# A minibinder for a UvrD-helicase domain, one side chain at a time

A methionine on one of the target's helices sat at the center of this site, flanked by greasy side chains and arginines. The target was a UvrD-helicase domain-containing protein from Pseudomonadota, possibly just one domain of it, and the binder was a 92-residue miniprotein. All structures and outcomes here came from computer prediction, not measurement.

Target: MTAPDPLQISRGCIQAPAGCGKTHLIAESLKRSTVEKPILVLTHTNAAVAALRLRLDRGEVPRSNYRLATIDGWAMRMVGMFPLRSAADPSILELSNPGTDYPAIKQAALGLLQARHIDNLLEANYSRLLVDEYQDCLSAQHRIVCELARVLPTCIFGDVLQGIFDFGDIQVDWNAEVLRDFPLVSELSTPWRWNLAGAGSLGQWLLDLRPTLLRGGQIDLSTAP

Starting binder: MFNLVESLLDLVIFFLGGGFDDEESDDIDEEDLERVMERLVRFFDRHPDKVDQFDELFEEYLRANPRFRRRNRRRIRRFRRAFRRVRRRFRR

That methionine was M81, and the binder surrounded it with I13, F14, Y61 and F68. Each variant was built on the parent, the best design up to that point, and compared with it.

## The hydrophobic patch and the loop

The first variant combined F14->Y and E24->I. F14, on the binder's first helix, had nestled among the target's M78, M81, L121, N125 and Y126, while loop residue E24 only grazed target R77. The pair was expected to hurt badly, and no reliable bound structure emerged. A hydroxyl may be costly to bury in so greasy a patch, though E24->I could share the blame.

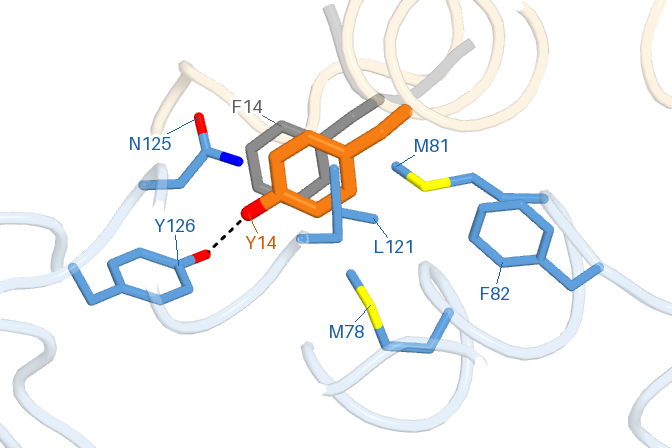
F14->Y beside target M78, M81, L121, N125 and Y126, with the old side chain gray, the new one orange and target residues blue. Dashes in these pictures mark polar contacts in a single prediction; only those that persist from model to model count as bonds in the text.

Next came D22->E and F68->Y. In the binder's loop, D22 had formed a salt bridge with target R53, leaned on target R67 and L68, and hydrogen-bonded to the L68 backbone. Binder F68, on the fourth helix, had rested on M81. This was a far poorer predicted binder, with no trustworthy placement. Glutamate keeps the charge but may reach too far for that backbone bond; the tyrosine's effect could not be separated.

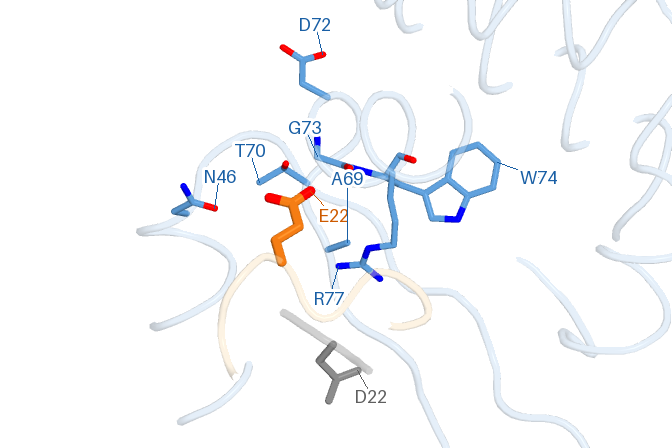
D22->E, overlaid on the parent's pose, near target N46, A69, W74 and R77.

D22->S changed the same loop position, alongside R67->F in the fourth helix. The binder's R67 had paired with target E94, lain against L93 and hydrogen-bonded to its backbone. Predicted binding was about the same, so the parent stayed. S22 lost the salt bridge but kept the L68 bond, F67 lay across L93 and E94, and binder G19 and F20 gained contacts with target Y126 and N125. A short polar side chain may matter more than charge at position 22.

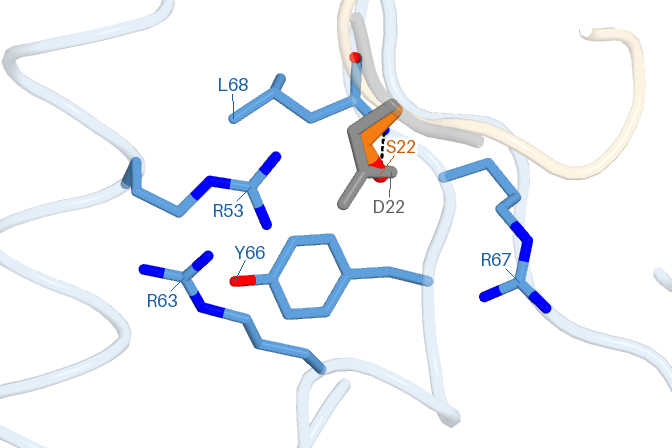
D22->S with target R53, R67 and L68.

## The fourth helix and the edge of the site

G17->Q added a side chain to the first helix where glycine had just brushed target R77 and M81, and R67->H replaced the binder arginine facing L93 and E94. Together they were expected to hurt severely, and the complex became uncertain. Since position 67 had accepted phenylalanine, crowding at 17 was a reasonable but untested suspect.

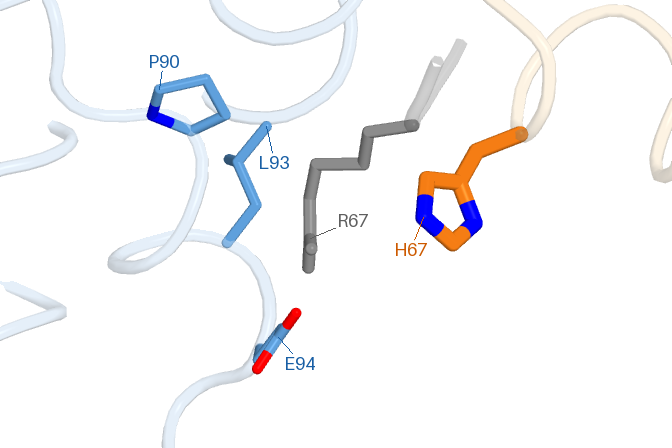
Binder R67->H near target P90, L93 and E94.

Y61->F removed a third-helix hydroxyl, at a residue that had hydrogen-bonded to the target's M81 backbone. Its partner, N65->G, trimmed a loop residue that skimmed target P83. The result was a much poorer predicted binder that could not be placed with confidence. Glycine may have loosened the loop, but the contacts did not settle the cause.

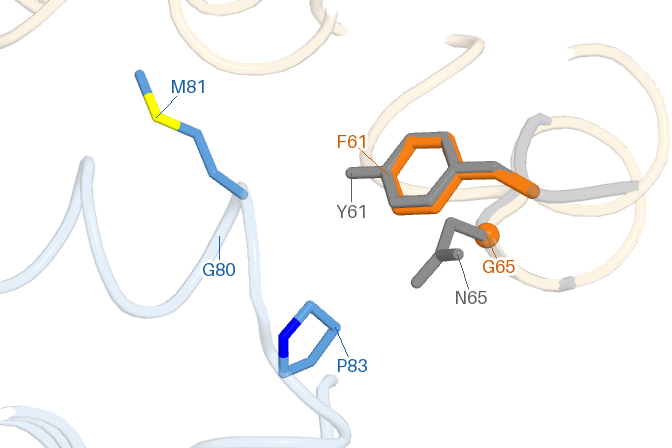
Y61->F and N65->G, overlaid on the parent's pose, by target G80, M81 and P83.

S7->D, E34->Q and A64->E fell on the binder's first, second and third helices, at positions with no lasting target contact. They were expected to help, and this variant became the parent. D7 now lightly met target N120, E64 grazed L84, and Q34 stayed out of contact. Binder F2 also settled on target A124, while binder R67 lost its bond to the L93 backbone. Added negative charge may have suited this arginine-rich surface, but no single replacement could be credited.

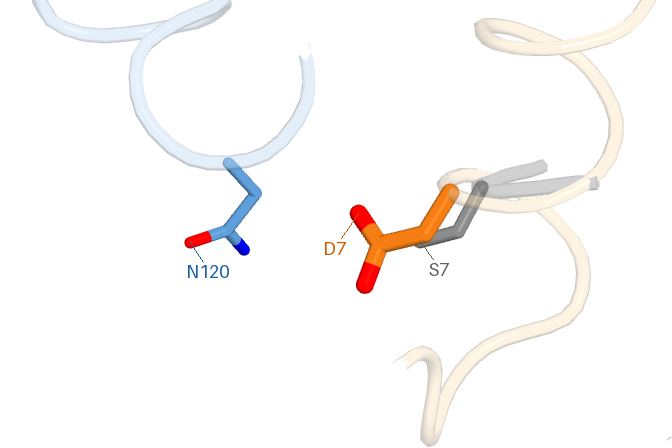
S7->D beside target N120.

## The first helix and the arginines

D10->N, D22->L and N65->K were tried together. Binder D10 had rested on target F82 and paired with R85, D22 had held R53 and the L68 backbone, and N65 had skimmed P83. The set was expected to hurt greatly and gave no dependable complex. Removing two acids and adding a lysine probably made a bad match for the target's arginines.

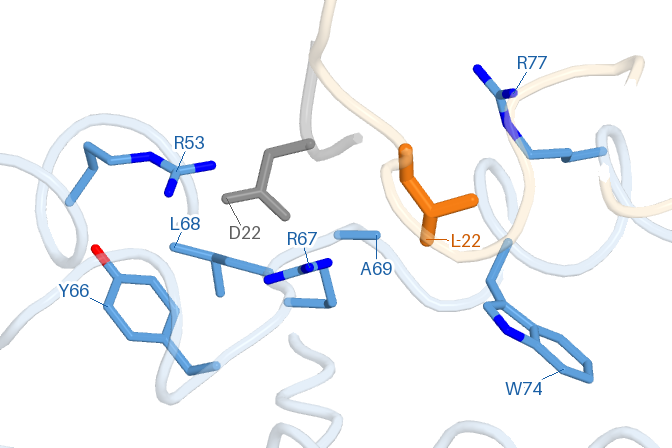
D22->L among target R53, R67, L68 and R77.

Another variant made D10->Y, D22->Y and R67->Y, replacing the binder's partners for target R85, R53 and E94. It was a far poorer predicted binder, without a convincing bound arrangement. Tyrosine could sustain none of those salt bridges, and its ring may have been too bulky at position 22.

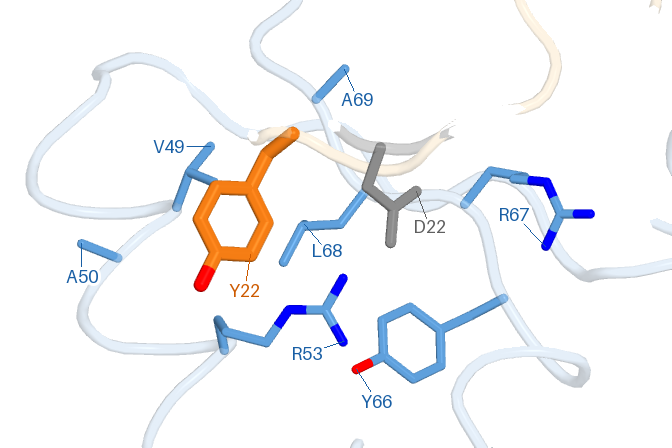
D22->Y near target V49, R53, R67 and L68.

L11->N replaced a first-helix leucine in faint contact with target L121 and N125. With it came D21->S, at a loop residue whose backbone bonded to target R77. This was a better predicted binder and took over as parent. N11 hydrogen-bonded to N125, and S21 kept the backbone bond, which needs no particular side chain. Binder E6 gained a salt bridge to R85, while F2 left A124. A polar partner for N125 plausibly helped, though neither replacement was tested alone.

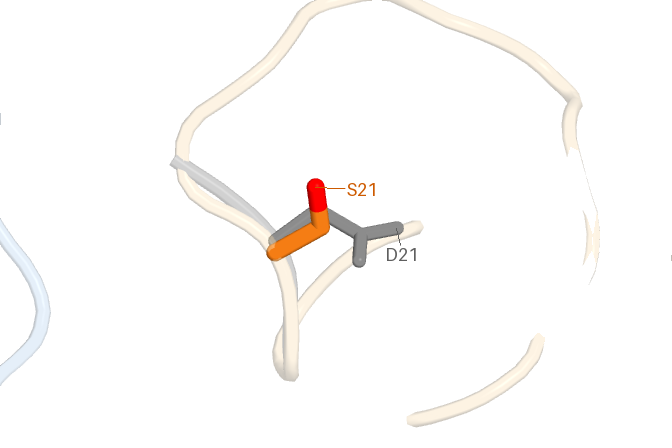
D21->S, with no target residue near enough to draw.

## Backbone bonds and outlying charges

F20->Y and Y61->Q altered two hydrogen-bonding binder residues: F20 had used its backbone to hold target R67, and Y61 had reached the M81 backbone. Predicted binding barely moved, and the parent was retained. Y20 kept its bond, but Q61 only brushed M81 and F82, and E6 lost R85. New contacts may have compensated, with binder E23 pairing with target R63, E64 resting on L84 and N65 bonding to the G80 backbone. The Y61 bond therefore looked dispensable.

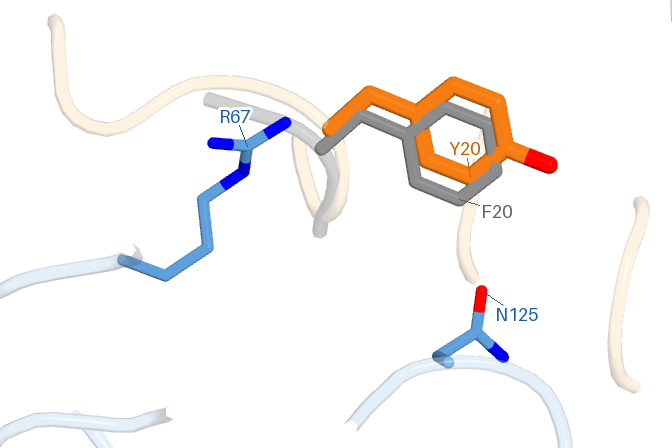
F20->Y beside target R67 and N125.

E6->K, E24->K and R67->D reversed three binder charges. E6 had paired with target R85, E24 had grazed R77, and R67 had engaged L93 and E94. The variant was expected neither to help nor to hurt, and was not kept. K6 sat near the like-charged R85 but bonded to the target's H117 backbone, K24 had no stable contact, and D67 merely brushed P90. These outer salt bridges apparently contributed little.

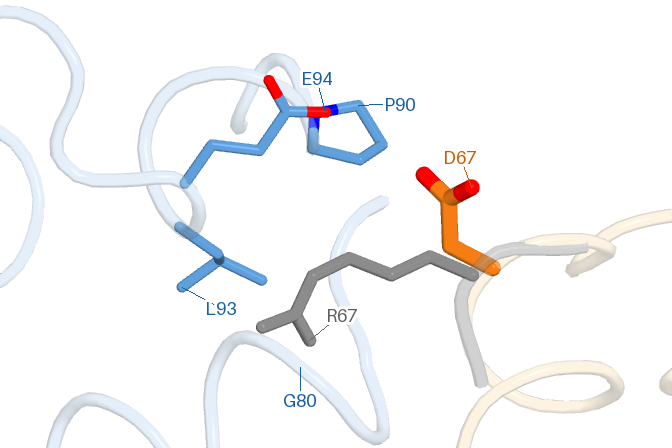
Binder R67->D near target G80, P90, L93 and E94.

## Around M78, M81 and L68

F14->K replaced the binder's ring in the M78, M81 and L121 patch. It came with R39->D and R70->Y, at second- and fourth-helix residues that only grazed target A124 and E94, respectively. This much poorer predicted binder had no reliable pose. Burying a charge among hydrophobic residues was the likeliest problem.

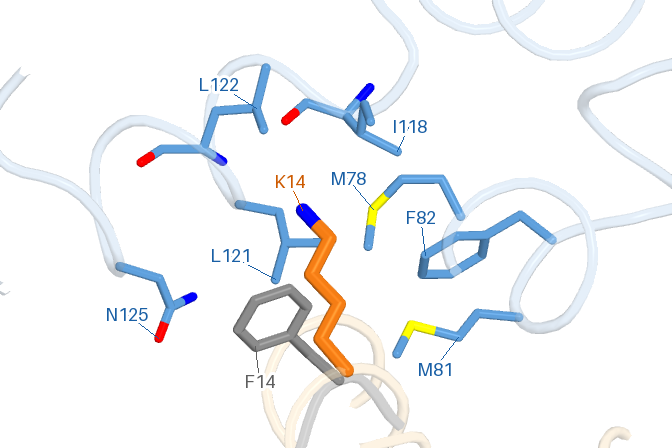
F14->K, overlaid on the parent's pose, among target M78, M81, F82 and L121.

D10->E, F14->V and D22->A changed the binder's contacts with R85, the hydrophobic patch and the L68 backbone, in that order. They were expected to hurt sharply, leaving the complex unresolved. Valine may underfill the patch, and alanine has no side-chain hydrogen bond to offer, but their effects could not be separated from the longer acid's.

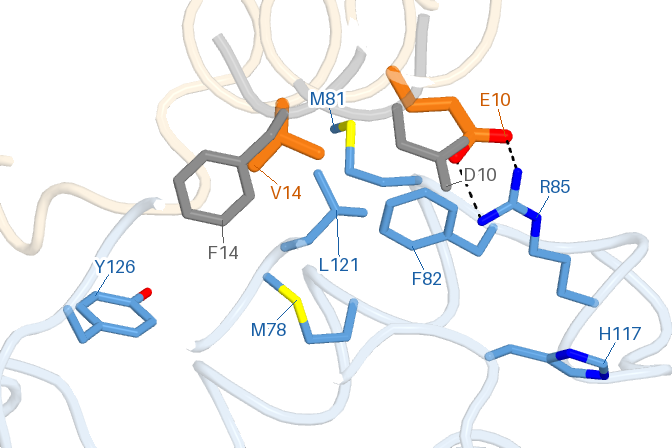
F14->V and D10->E with target M78, M81, F82, R85 and L121.

F14->W enlarged the ring in that patch, R39->G removed a side chain that skimmed A124, and F68->M replaced the binder's other ring on M81. Predicted binding was far poorer. W14 hydrogen-bonded to N125 but lost M81, and M68 only grazed target G80. Binder E23 gained R63, yet E6 lost R85, D10 lost F82, and D7 lost a hydrogen bond it made to N120 in the parent. Uncovering M81 from both sides may have unsettled the first helix.

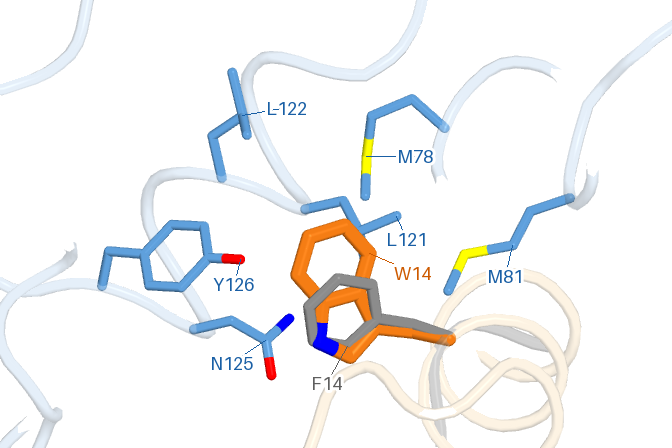
F14->W among target M78, M81, L121, N125 and Y126.

F20->K and D22->I both lay in the binder's loop, where the old residues had bonded to target R67 and L68 and paired with R53. The combination was expected to hurt heavily. K20 only brushed R67, I22 made glancing contact with target N46 and A69, and the E6 and D7 bonds to R85 and N120 disappeared. A lysine near arginine and a nonpolar residue at 22 probably loosened the loop's grip.

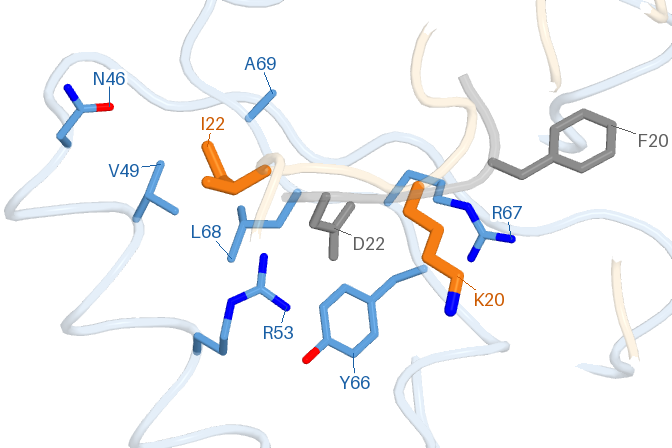
D22->I and F20->K near target N46, R53, R67, L68 and A69.

## What this target wants

The best design carried S7->D, L11->N, D21->S, E34->Q and A64->E. It was a far better predicted binder than the start, with a confidently modelled interface.

Final binder: MFNLVEDLLDNVIFFLGGGFSDEESDDIDEEDLQRVMERLVRFFDRHPDKVDQFDELFEEYLRENPRFRRRNRRRIRRFRRAFRRVRRRFRR

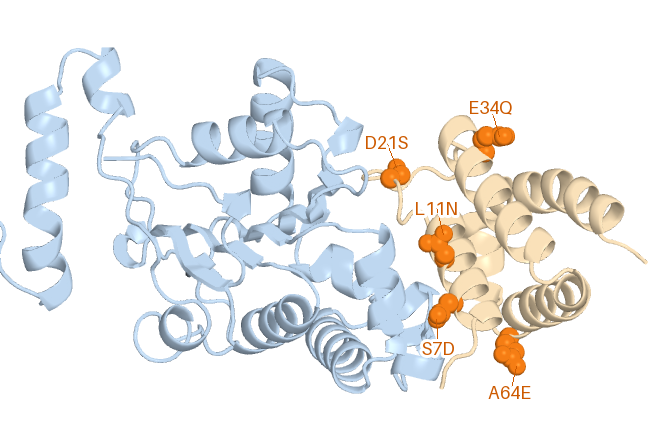
The final complex, with the target pale blue, the binder pale orange and the changed side chains as orange spheres.

The predictions favored phenylalanine at binder position 14, with I13 and F68 helping to cover target M81. They favored aspartate at 10 against target F82 and R85, and a short hydrogen-bonding residue, aspartate or serine, at 22 beside the target's L68 backbone. The best design also held target R77 and R67 through its loop backbone, and met N120 and N125 with the polar D7 and N11. Binder positions 6, 21, 61 and 67 tolerated some change.

The predictions argued against polar, smaller or larger residues at 14, longer or nonpolar ones at 22, and replacing D10 or F68. Every variant carried several replacements, so these preferences remained inferences from recurring patterns.